Ranked variants of a minibinder against a PPOX class probable F420-dependent enzyme

The target was a PPOX class probable F420-dependent enzyme from the Terrabacteria group.

Target sequence: MTEKATIPDEYKELLDAPVAILATNGPSGRPQVSAISFLYDAEDGLIKISLNDTRQKMKNLRRDPKCTLLIVDPQTPFRTLEIRADAEIQPDPDFSWCARIGQGKYNADFRVHDKPGETRSLVILHPKRVVGTDLRR

Starting binder sequence: SRPYRYLAELNELLEAHGKATDPDVRFELEERMIVIIVQFATGYPEFVVPILHMLDDIQDNPKTPEETEEGFRQIIDLLAEIAAADPNPPN

All structures were computed models of the binder with its target, and all outcomes were predictions drawn from them, not measurements.

Round 1 combined T42S and I75V, and the variant ranked higher than the start, becoming the reference (the best design so far, on which subsequent swaps were made). In binder helix 2, T42 had grazed target P74, whereas S42 grazed target P18 and V19. Position 75 in helix 4 made no lasting contact either way. Binder D57 gained a salt bridge to target R55, which may have helped, but neither swap could be credited alone.

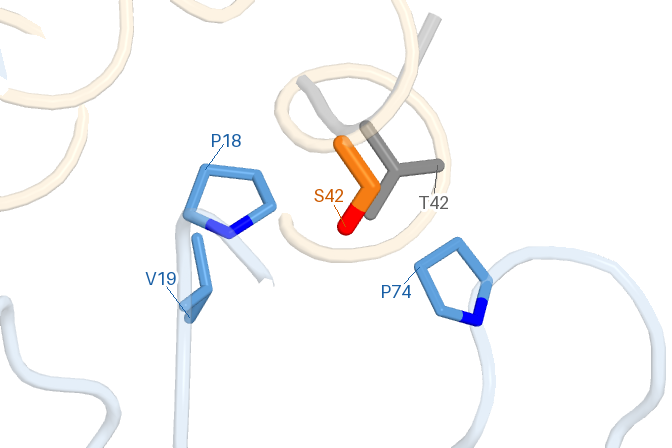
T42S beside target P18, V19 and P74, with the old side chain in gray, the new one in orange and target residues in blue. In every panel, a dashed line is a polar contact in that particular model; the discussion ignores those that don't recur across predictions.

Round 2, V38E, ranked far lower than the reference. V38 in helix 2 had rested against target V19, and with glutamate the binder could not be placed reliably. Burying a charge against this nonpolar surface was the likely cost.

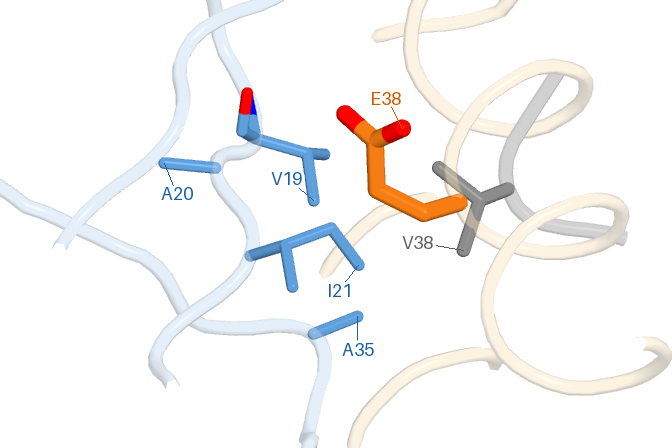
V38E with target V19, A20, I21 and A35.

In round 3, S42F, P50T, Q59S and D60N together ranked far lower. In helix 3 of the reference, Q59 hydrogen-bonded to the backbone of target V33, and D60 formed a salt bridge with target R55 and a hydrogen bond to the backbone of target Q56. Binder S42 and P50 made only glancing contact. The variant gave no dependable binding arrangement, so the drop could not be traced to any one swap.

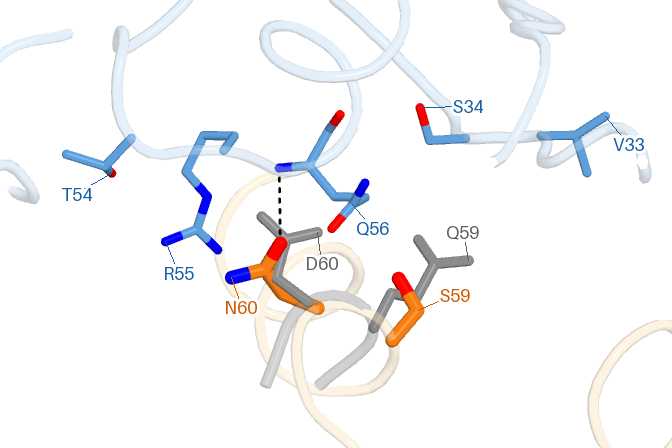
D60N and Q59S with target V33, S34, T54, R55 and Q56.

With Q39L, round 4 ranked far higher and supplied the new reference. Q39 in helix 2 had lacked a steady partner, whereas L39 packed against target V72, and binder S42 settled onto target P74. Leucine probably extended the binder's hydrophobic face over a patch poorly suited to a polar amide.

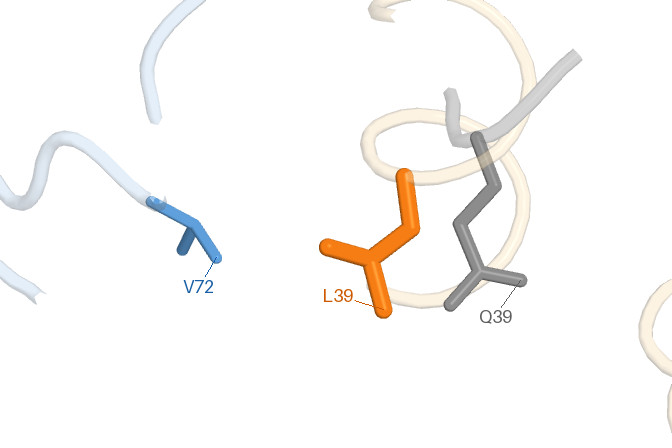
Q39L with target V72.

The F27I swap of round 5 left the ranking essentially unchanged and was not kept. F27 in helix 2 had only brushed target P31, and I27 had no persistent contact, suggesting that the ring contributed little there.

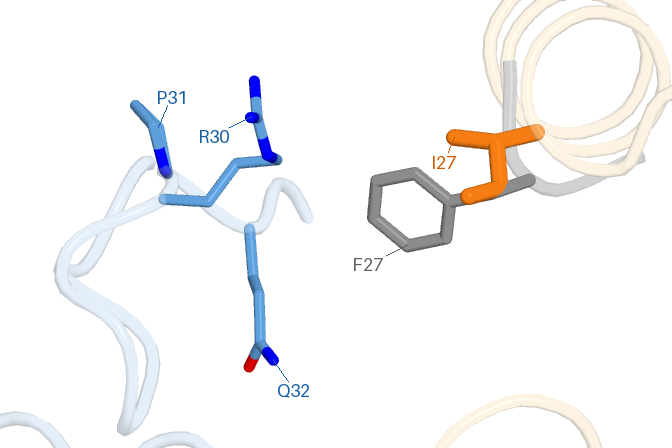
F27I with target R30, P31 and Q32.

Round 6 introduced V49H, which ranked lower. Like V49, H49 in helix 3 lay against target F110, and it added a hydrogen bond to that residue's backbone. However, binder E31, V38 and L39 lost their packing against target V33, A35 and V72, respectively. The larger, more polar ring may have shifted the binder at the expense of helix 2.

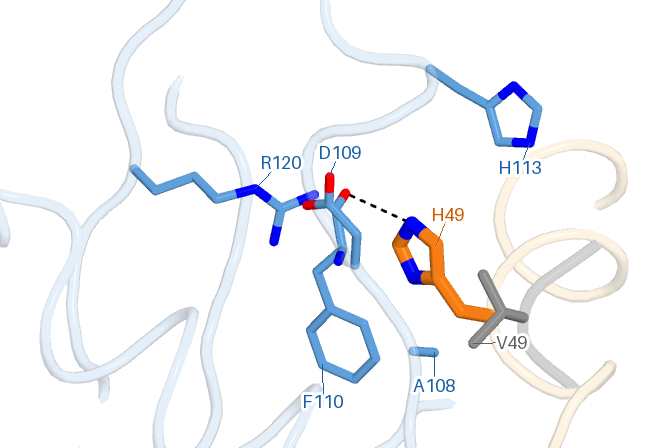
V49H with target A108, D109, F110, H113 and R120.

R2T, I34F, V38F and D60Q, combined in round 7, ranked far lower. Binder F34 reached target S34, and F38 met target V19, A20, I21 and V72, but binder E31, L39 and S42 came away from target V33, V72 and P74. T2 lacked the hydrogen bond from R2 to the backbone of target Q75, and Q60 lacked the salt bridge to target R55. Crowding by the aromatic rings was plausible, though inseparable from these polar losses.

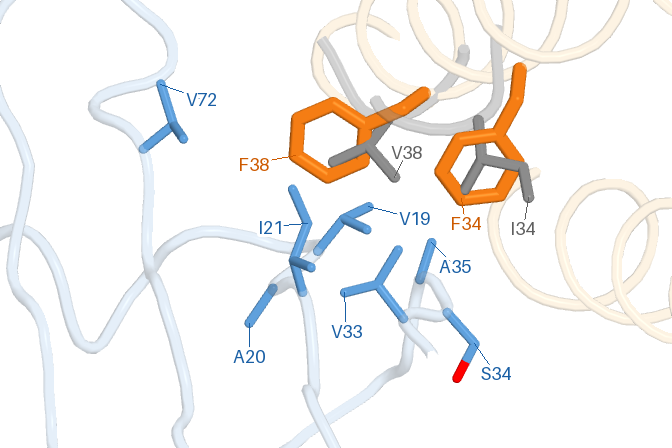
V38F and I34F with target V19, A20, I21, V33, S34, A35 and V72.

In round 8, V38G ranked higher and was carried forward. Valine had packed against target V19, I21 and A35, while glycine only skimmed V19 and A35. Binder I34 gained packing with target S34, and binder L52 lost it with target S37. Given the glutamate and phenylalanine variants, space at position 38 appeared tight, and removing the side chain may have let helix 2 seat more comfortably.

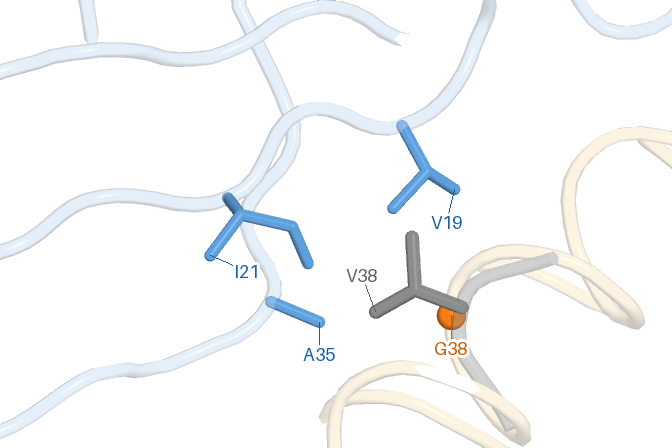
V38G with target V19, I21 and A35.

Round 9 joined F27L, E31K, Q59S and D60E, and the result ranked lower. L27 made weaker contact with target R30, and S59 lost the hydrogen bond to the backbone of target V33. E60 stayed against target R55 without a salt bridge, and binder H53 and D57 also lost their polar links to that arginine. These losses seemed to outweigh the gains, which included a hydrogen bond from K31 to the backbone of target P31 and extra packing by binder V48 and V49.

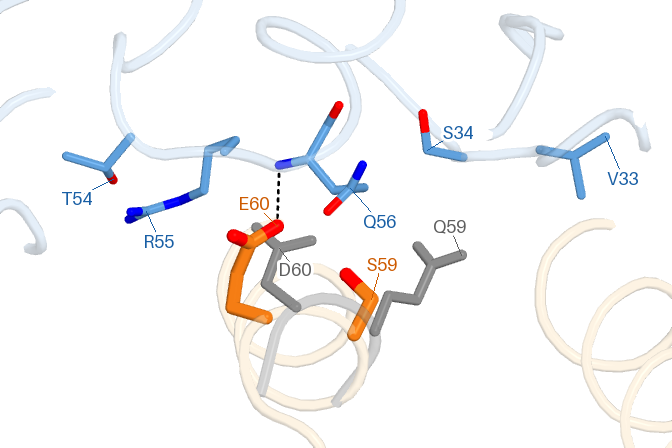
D60E and Q59S with target V33, S34, T54, R55 and Q56.

The round 10 variant, carrying R26Q, G38A, P50E and P62A, ranked higher and became the reference. A38 restored packing against target V19, perhaps because a methyl group filled the space without crowding it. Binder positions 26 and 62 had no steady target contact before or after, and position 50 still only grazed target H113. Replacing proline there may also have stabilized helix 3, but the individual contributions were not resolved.

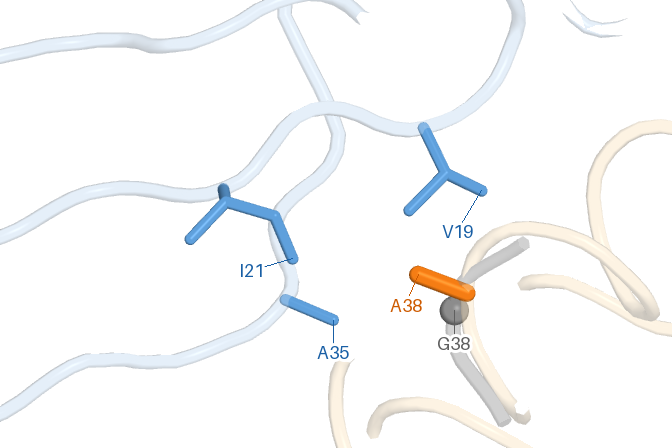
G38A with target V19, I21 and A35.

Round 11 paired I36V with Q59E and ranked about level with the reference, so neither was retained. Binder position 36 stayed out of the interface. E59 exchanged the hydrogen bond to the backbone of target V33 for one to target S34, along with packing against Q56 and a salt bridge to K57. Binder H53 lost its hydrogen bond to target R55, and the gains and losses may have cancelled.

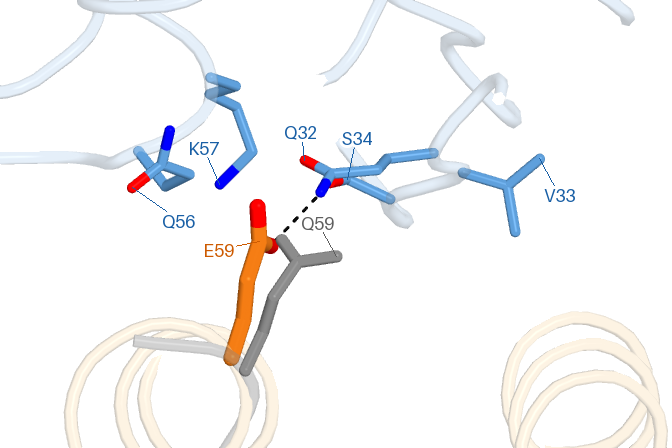
Q59E with target Q32, V33, S34, Q56 and K57.

The ranking hardly moved with E50T in round 12, and the reference stood. T50 hydrogen-bonded to target H113, which E50 had only brushed. Such a bond at the edge of an interface competes with water and may be worth little.

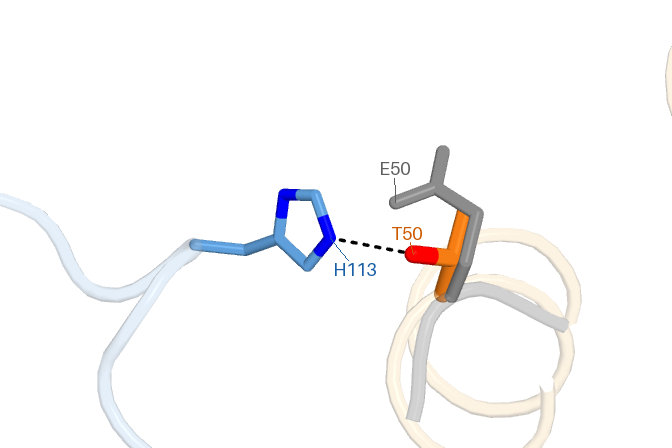
E50T with target H113.

In round 13, L29I ranked about the same and was set aside. Neither side chain at this helix 2 position engaged the target, consistent with a conservative swap outside the interface.

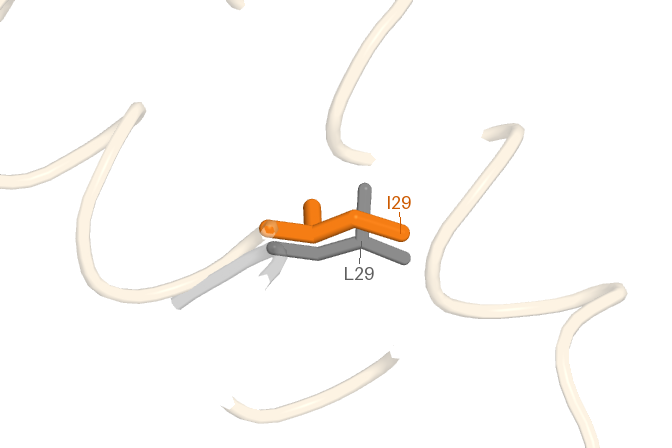
L29I, with no target residue near enough to be drawn.

Round 14, R2K, roughly tied with the reference and was not adopted. R2 in helix 1 had hydrogen-bonded to the backbones of target P74 and Q75, and K2 kept only the bond to P74. Either long, basic side chain apparently served this target loop.

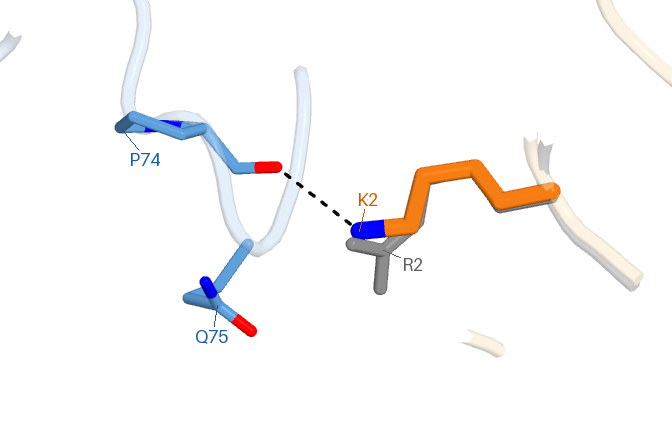
R2K with target P74 and Q75.

Together, I34A and V35I ranked lower in round 15. A34 gave up the packing of I34 against target S34, whereas I35 lay against target I21 as V35 had. The shortened side chain at position 34 was the more evident explanation, although added bulk at position 35 could not be excluded.

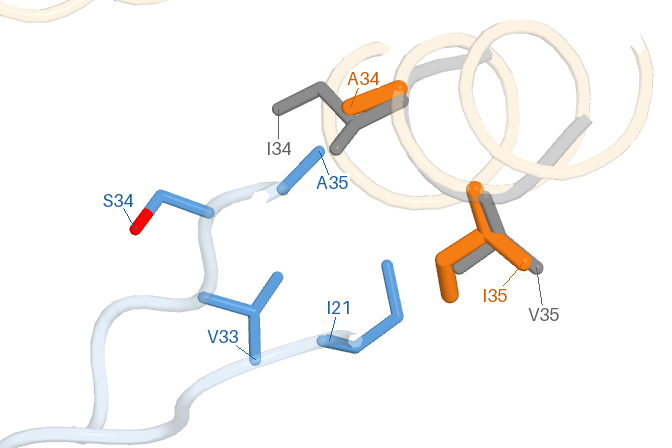
I34A and V35I with target I21, V33, S34 and A35.

Round 16 tested D56F, which ranked lower. D56 in helix 3 had formed salt bridges with target R55 and K57. Phenylalanine packed against both and against target I36, but nonpolar contact apparently could not replace charge pairing at this basic site.

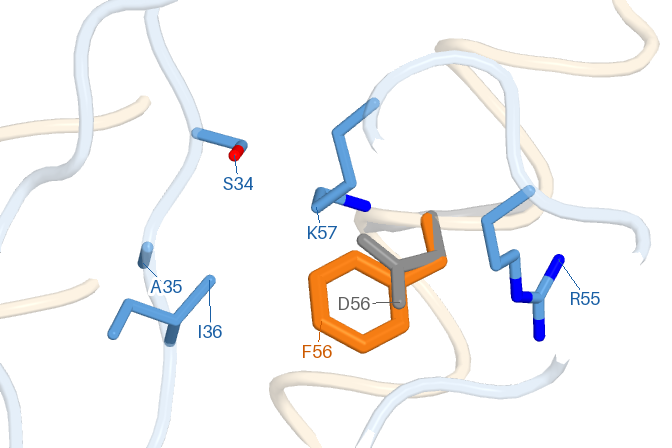
D56F with target S34, A35, I36, R55 and K57.

The best design overall was the round 10 variant, which ranked far higher than the start and had a confidently predicted interface. It differed from the start by R26Q, V38A, Q39L, T42S, P50E, P62A and I75V.

Final binder sequence: SRPYRYLAELNELLEAHGKATDPDVQFELEERMIVIIALFASGYPEFVVEILHMLDDIQDNAKTPEETEEGFRQVIDLLAEIAAADPNPPN

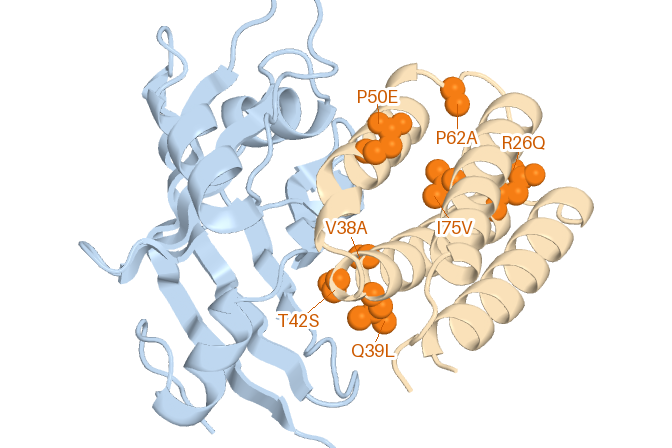
The whole final complex, with the target in pale blue, the binder in pale orange and side chains that differ from the start as orange spheres.

Overall, the predictions favored a binder that covered the target's nonpolar surface with aliphatic side chains from helices 2 and 3. Binder I34, V35 and L39 met target S34, I21 and V72, with leucine at position 39 giving the clearest single gain. Binder V48, V49 and L52 covered a patch that included target V19, A35, I36, Y106 and F110. Position 38, facing target V19, fared best as glycine or alanine. Beside this surface, the favored designs presented D56, D57 and D60 to the basic pair of target R55 and K57, although only D56 was tested alone.

The predictions disfavored glutamate at binder position 38, histidine at 49 and phenylalanine at 56. Variants with aromatic rings at 34 and 38, alanine at 34 or a replacement for D60 also ranked lower, always in combination with other swaps. The swaps tried singly at positions 2, 27, 29 and 50 mattered little. Extra contacts did not by themselves improve predicted binding, and the modelled target was best served by close, uncrowded hydrophobic packing with the neighboring salt bridges intact.